# Mutating a minibinder against a Morganella morganii restriction endonuclease

The target is a type II restriction endonuclease from Morganella morganii.

Target sequence: MRDALKLSSACIKSLSAVEAVPDRSNQHELNGVAQLRDILGNDKKSFVVNFSIRGKDGYTQSNVTWYDARKEHPTRTEYRLYFRTNDVMSQAKEGSTLIFGLDSKNNFWAELII

Starting minibinder: DDDDDDDDATYLLTIIDKDGEETKAIGNWKQVLKVIKSYGDNYRFIVIGKNGRIIKVFDIKKKDLQ

Folding the sequences together gives this model.
Amino acid sequence: MRDALKLSSACIKSLSAVEAVPDRSNQHELNGVAQLRDILGNDKKSFVVNFSIRGKDGYTQSNVTWYDARKEHPTRTEYRLYFRTNDVMSQAKEGSTLIFGLDSKNNFWAELII
Amino acid sequence: DDDDDDDDATYLLTIIDKDGEETKAIGNWKQVLKVIKSYGDNYRFIVIGKNGRIIKVFDIKKKDLQ
């Protein structure tokens, strides 16, 4: 993948140290992604995301879950993305940038900028 | 300036390639700058501040950052 991806309605996510390093169950959990609600809606869902690294060829697919971590709260929401680590995210570090968005064929991408 | 989150929290970045195709992404100023710096030559960048008005519009080409 030589050129940068063309994505619409994308969210730029800066990874904290906790988000960049998988937890004890080899999962990443990202907050600060509420902008994706316009695409993903309010209900919990799981879907495939193509993960890639800027400047490197290829991608790996992982199932990602979108959900509201404050679903039971009467007025507050906190949407998160939750997914098992993969060959792309294993290269992430604190301060890395991840761009989540849709391509022109409605496929979800997560492009990592280390 | 209001305070706060709206003025500093969200910018709309439009990235335009040489063929006129666009990526649109939302982030804070620091995130937007990092994304711009990750692109090579032949891209154009328009950044619009988002507190209910157009506060800042930047039309940046990579050569202008070199």

All structures and binding effects described here come from computational prediction, with no laboratory measurement behind them.

1. The first variant carries K24R+Q31R and is predicted to bind far worse than the starting design, which remains the current lead. In the binder's second strand, R24 keeps backbone hydrogen bonds to target L7 and A10 but loses the one to S9. In its helix, R31 still touches target I12, but gives up glutamine's hydrogen bond to S14 and brings a positive charge near K13. Weaker strand pairing and charge repulsion could both contribute.

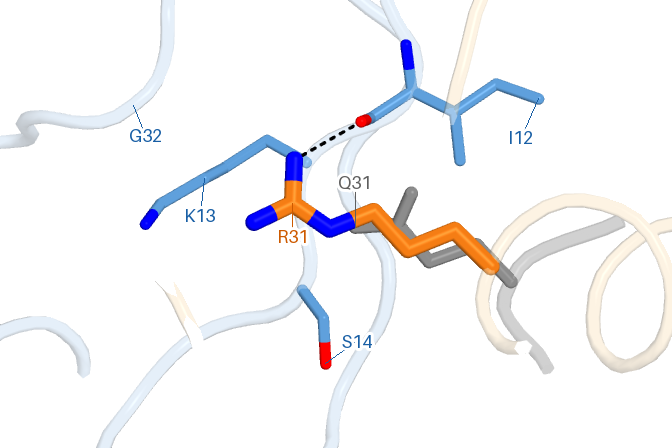
Q31R beside target I12, K13, S14 and G32, with the old side chain in gray, the new one in orange and target residues in blue. Dashes in these pictures mark polar contacts in a single prediction; the text counts only contacts that most of the models share.

2. Introducing E22I+Q31A severely impairs predicted binding, and the binder can no longer be placed reliably on the target. Binder E22 only grazes target K6 and L7, whereas Q31 rests against target I12 and hydrogen bonds to its backbone and to S14. Alanine has no side-chain amide to make those bonds, so Q31A is the likelier cause, though it is not tested alone.

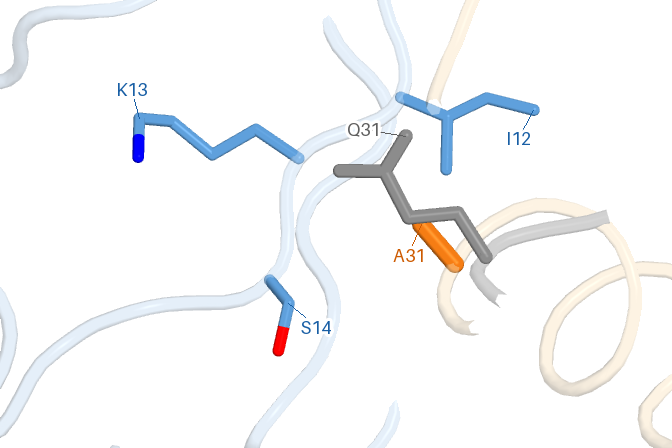
Q31A with target I12, K13 and S14.

3. With T23S, predicted binding improves, and this variant becomes the current lead. In the second strand, T23 lies against target L7 and hydrogen bonds to the backbone of L5 and L7. The smaller serine touches target K6 instead. Binder D17 also stops packing against that lysine, and binder K24 loses its backbone bond to target S9. These changes are mostly losses and do not explain the gain.

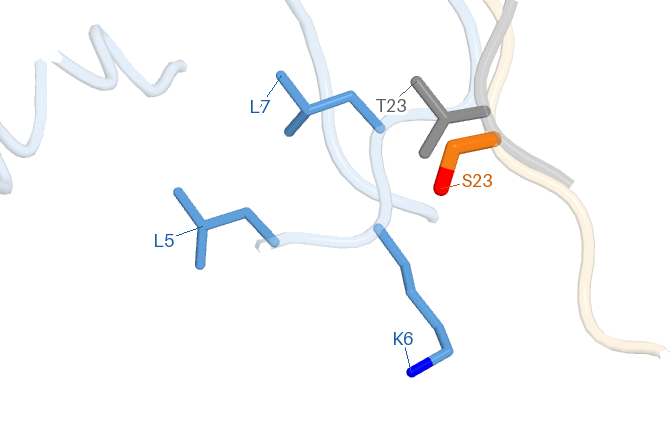
T23S next to target L5, K6 and L7.

4. Next comes I26T, which roughly matches the current lead in modelled binding and is not kept. Binder position 26 pairs with target A10 and I12 through its backbone, which either side chain allows. Threonine's hydroxyl adds a hydrogen bond to the backbone of target A10, with no clear benefit here.

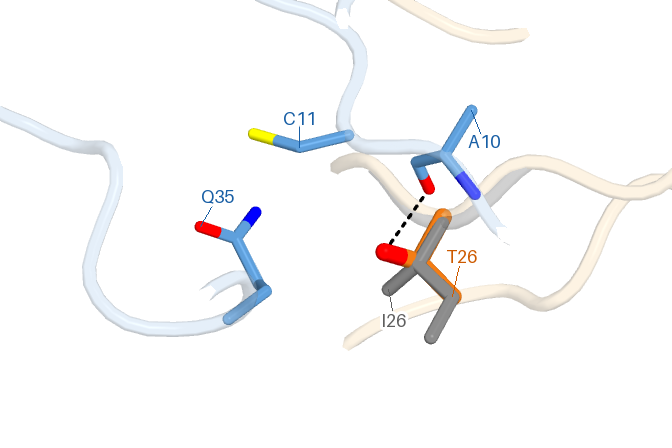
I26T alongside target A10, C11 and Q35.

5. Placed in the binder's helix, K34R has little effect on predicted binding, so the lead keeps K34. Lysine and arginine are both long, positively charged hydrogen bond donors, and each reaches the backbone of target G95. Preserving that bond plausibly makes the swap neutral.

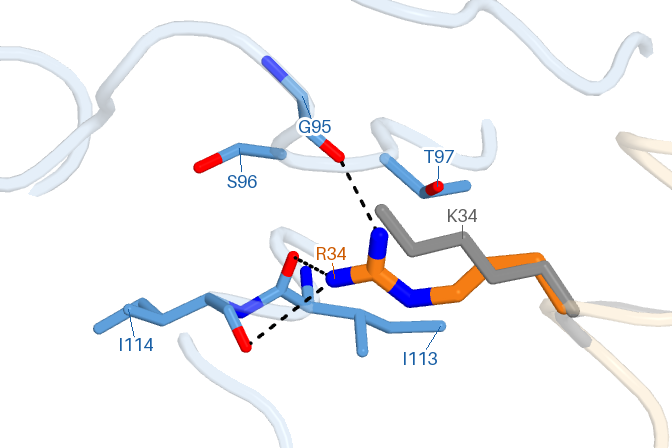
K34R near target G95, S96, T97, I113 and I114.

6. For A25F+V32S, computed binding deteriorates sharply, leaving no dependable model of the complex. In the lead, the methyl group of strand residue A25 fits against target A10 and I12, where a phenyl ring may be too large. Helix residue V32 only brushes target I12, although a polar serine could disturb the binder's own packing. Neither mutation is kept.

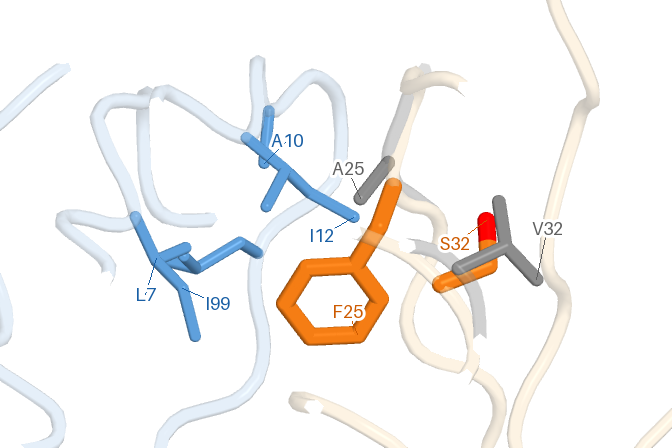
A25F+V32S with target L7, A10, I12 and I99.

7. The variant carrying K24L+G27F falls far short of the current lead in predicted binding, and its position on the target is uncertain. Both mutations lie in the second strand, where K24 pairs with the backbone of target L7 and A10, and G27 lightly contacts I12. A ring in place of glycine might crowd this pairing, but its effect cannot be separated from that of the leucine.

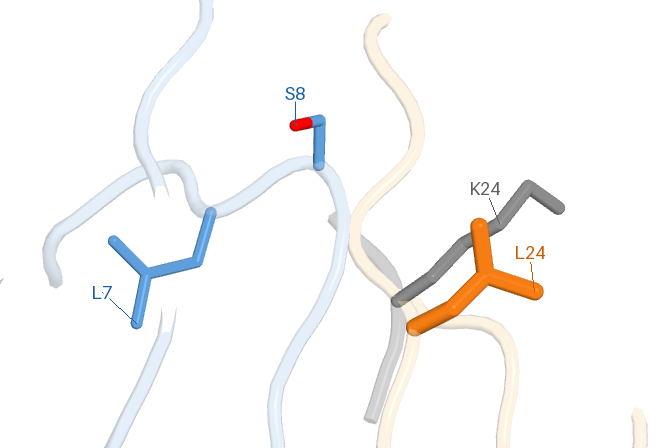
K24L near target L7 and S8, with the variant overlaid on the earlier design's pose.

8. Introduced alone, A25F greatly weakens predicted binding and yields no trustworthy placement. It is therefore enough to cause a drop like that of variant 6 without V32S. The likely reason is space: alanine's methyl group sits against target A10 and I12, right where the backbones meet, and phenylalanine could force them apart. A hydrophobic patch does not always have room for a bigger hydrophobic residue.

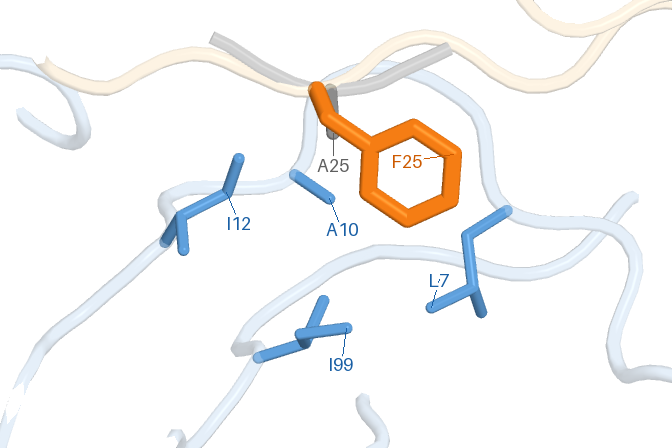
A25F among target L7, A10, I12 and I99.

9. With E21Q+I26W, predicted binding stays about the same, and the lead is unchanged. In the second strand, Q21 still touches target K6 but lacks the charge for glutamate's salt bridge. W26 keeps the backbone pairing and leans on target Q35, while binder S23 gains a hydrogen bond to the backbone of target L5. Gains and losses may cancel, or each may be small. Either way, position 26 has room for a large ring.

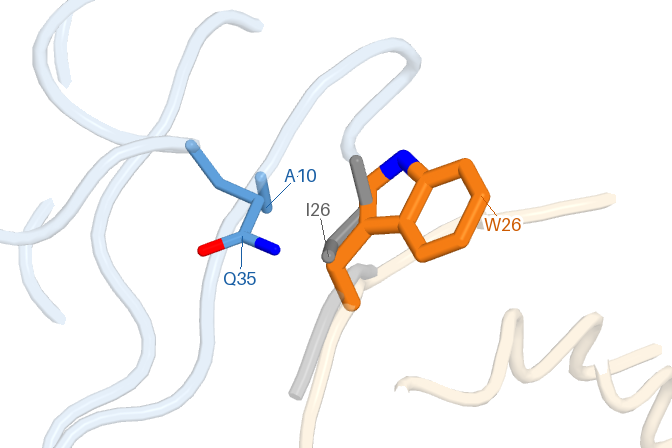
I26W beside target A10 and Q35.

10. Here the binder carries D17K+A25F and is predicted to bind far worse than the current lead, with no reliable bound arrangement. D17, in the first strand, forms a salt bridge with target K6, so lysine would swap attraction for repulsion. However, A25F is already very damaging alone, which leaves the cost of the charge reversal unknown.

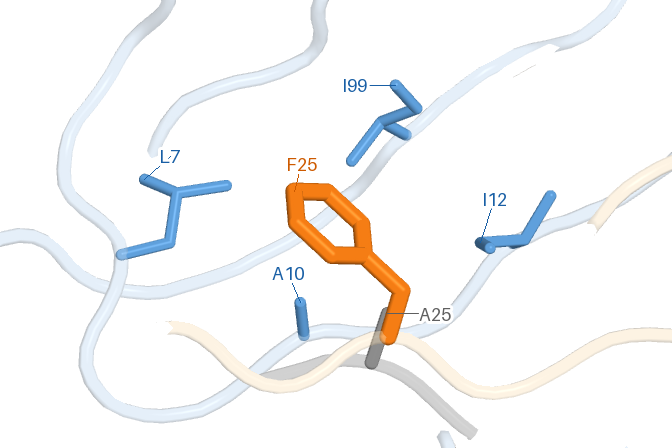
A25F with target L7, A10, I12 and I99.

11. Introducing Y39F+Y43F impairs modelled binding, so both tyrosines stay. In the helix, F39 still lies against target A4 and R54, while in the following loop F43 loses tyrosine's faint contact with A4. Each mutation removes a hydroxyl. Y39 hydrogen bonds to target R54 in the starting design, but that bond is not evident in the current lead, so the contacts offer no firm explanation.

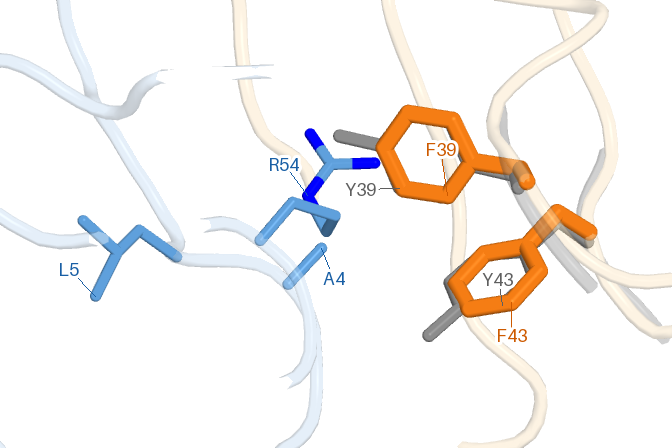
Y39F+Y43F near target A4, L5 and R54.

12. For Q31F, predicted binding drops far below the current lead, and the complex cannot be modelled with confidence. Phenylalanine is bulkier than glutamine and cannot reproduce its hydrogen bonds to target S14 and the I12 backbone. This single mutation shows that the helix position matters in its own right, probably because an amide suits both the space and the polar groups there.

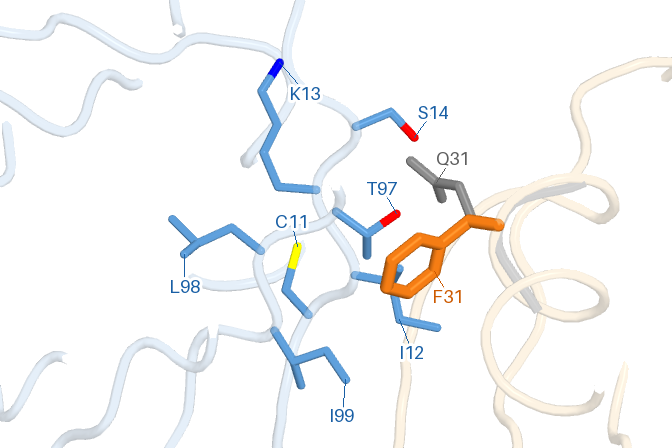
Q31F overlaid on the earlier design's pose, among target C11 to S14 and T97 to I99.

13. The variant with I26T+G49A outperforms the current lead in predicted binding and replaces it. T26 again adds a hydrogen bond to the backbone of target A10, while position 49, in the binder's third strand, makes no lasting target contact before or after. Binder D17 regains its packing against target K6, binder S23 trades its K6 contact for a bond to the target's L5 backbone, and binder S38 loses a backbone bond to target R54. Since I26T alone is neutral, G49A or the combination seems responsible, perhaps by adjusting the binder's fold.

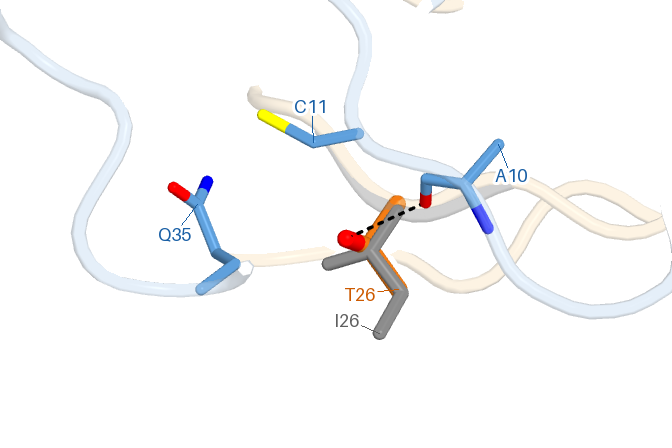
I26T with target A10, C11 and Q35.

14. Added to this new lead, S23Q+T26K severely impairs computed binding and leaves the binding mode unresolved. The pair removes the small hydroxyl side chains that bond to the target backbone at L5 and A10. Position 26 has accepted isoleucine and tryptophan, so bulk or hydroxyl loss there is an unlikely explanation. Lysine's charge or the longer side chain at position 23 is more plausible.

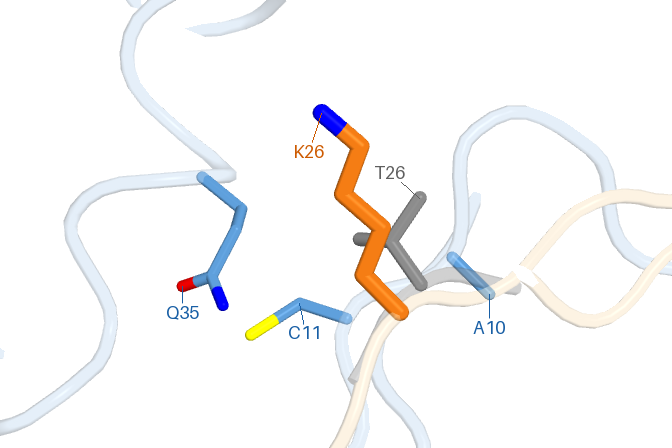
T26K next to target A10, C11 and Q35.

15. With D5T+K34R, predicted binding improves, and both mutations join the current lead. Position 5, in the binder's acidic N-terminal stretch, has no persistent target contact as either residue. R34 bonds to the backbone of target G95 just as lysine does. K34R was neutral on an earlier lead, which points toward D5T or a combined effect, but the contacts do not reveal a mechanism.

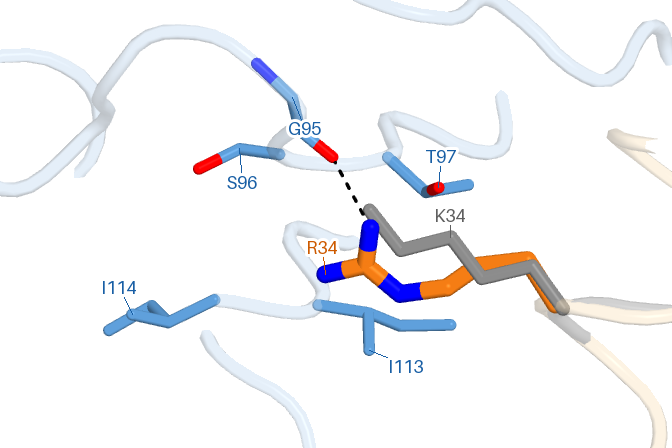
K34R beside target G95, S96, T97, I113 and I114.

16. The binder carrying L13H+R34H is expected to bind far more weakly than the current lead, and no convincing complex emerges. Histidine is shorter than lysine or arginine and may not reach target G95 from the helix. Binder L13, in the first strand, hardly contacts target I12, but a polar ring there could unsettle the binder's core. Either mutation could account for the loss.

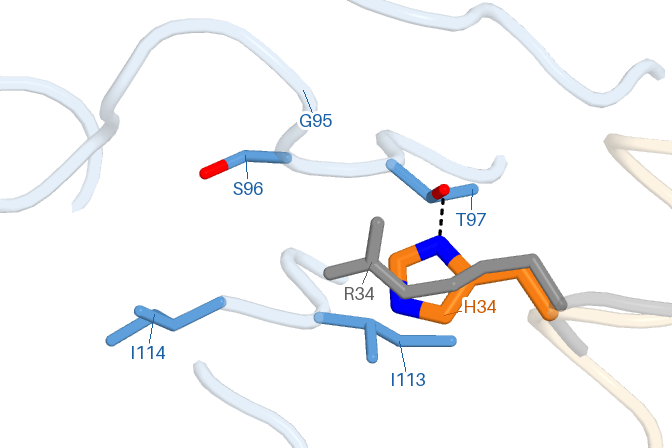
R34H with target G95, S96, T97, I113 and I114.

17. Introducing W29Y+I55V leaves predicted binding essentially unchanged, and the pair is not carried forward. Neither position 29 in the binder's helix nor position 55 in its fourth strand steadily touches the target, before or after. Both swaps keep the residue's general character while trimming its size, which may be why they are tolerated.

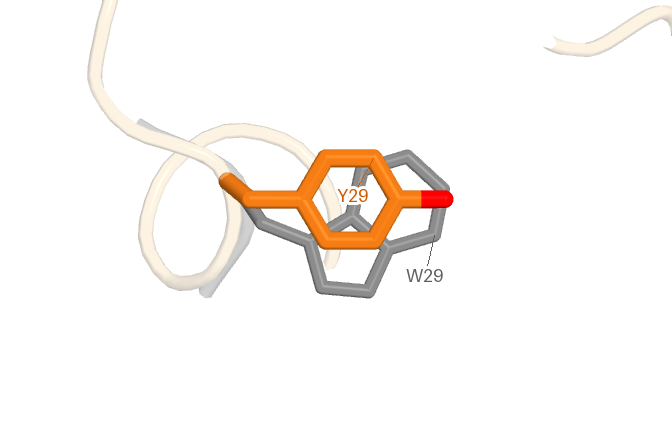
W29Y, with no target residue close enough to be drawn.

18. For G27F+Q31R, modelled binding deteriorates steeply, with no reliable placement, and the lead stands. Binder G27 skims target I12 and Q35, so a ring could crowd the strand. Arginine at position 31 may again lose the bond to target S14 and approach K13, as in variant 1. Both mutations have appeared in other poor pairs, but neither is tested alone.

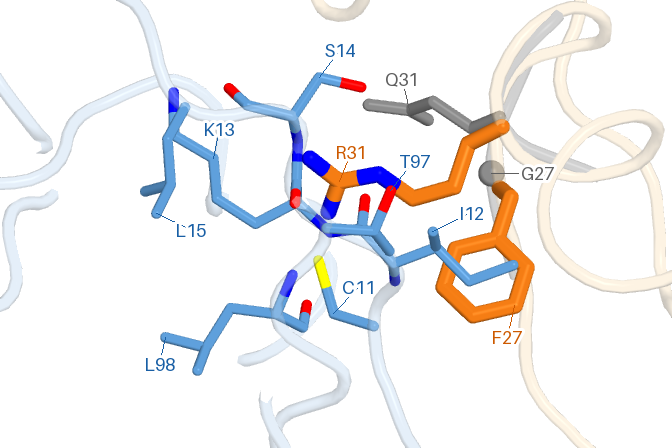
G27F+Q31R overlaid on the earlier design's pose, near target C11 to L15, T97 and L98.

The best design overall is variant 15, which carries D5T+T23S+I26T+K34R+G49A. It is predicted to bind far better than the starting design, and its interface is modelled with confidence.

Final sequence: DDDDTDDDATYLLTIIDKDGEESKATGNWKQVLRVIKSYGDNYRFIVIAKNGRIIKVFDIKKKDLQ

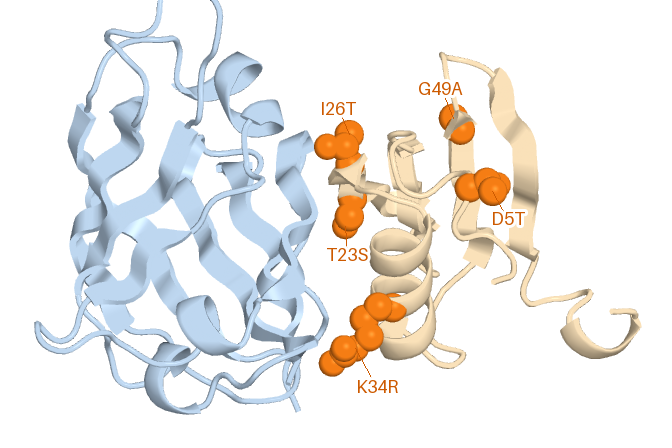
The final complex, with the target in pale blue, the binder in pale orange and side chains that differ from the start as orange spheres.

Against this target, the predictions favor a binder strand that pairs with the target's backbone, using binder K24 and T26 to meet target L7, A10 and I12. Between them, position 25 suits a small side chain such as alanine. Serine is preferred over threonine at position 23. Position 26 is more permissive, with threonine part of an improvement only alongside G49A. An acidic residue at binder position 17 complements target K6, though its contribution is never isolated.

On the binder's helix, the predictions favor glutamine at 31 for target I12 and S14, and lysine or arginine at 34 to reach target G95. The best design also keeps hydrophobic V35 against target I12 and I99, and small, polar S38 against target R54 and I113, although neither is varied. Binder Y39 lies against target A4 and hydrogen bonds to R54, and keeping tyrosine at both 39 and 43 is favored over a double swap to phenylalanine.

The clearest thing to avoid is phenylalanine at binder position 25 or 31, since either alone causes a large predicted loss. G27F, Q31R, Q31A, S23Q+T26K and L13H+R34H also deserve caution, though the evidence against them comes only from paired mutations.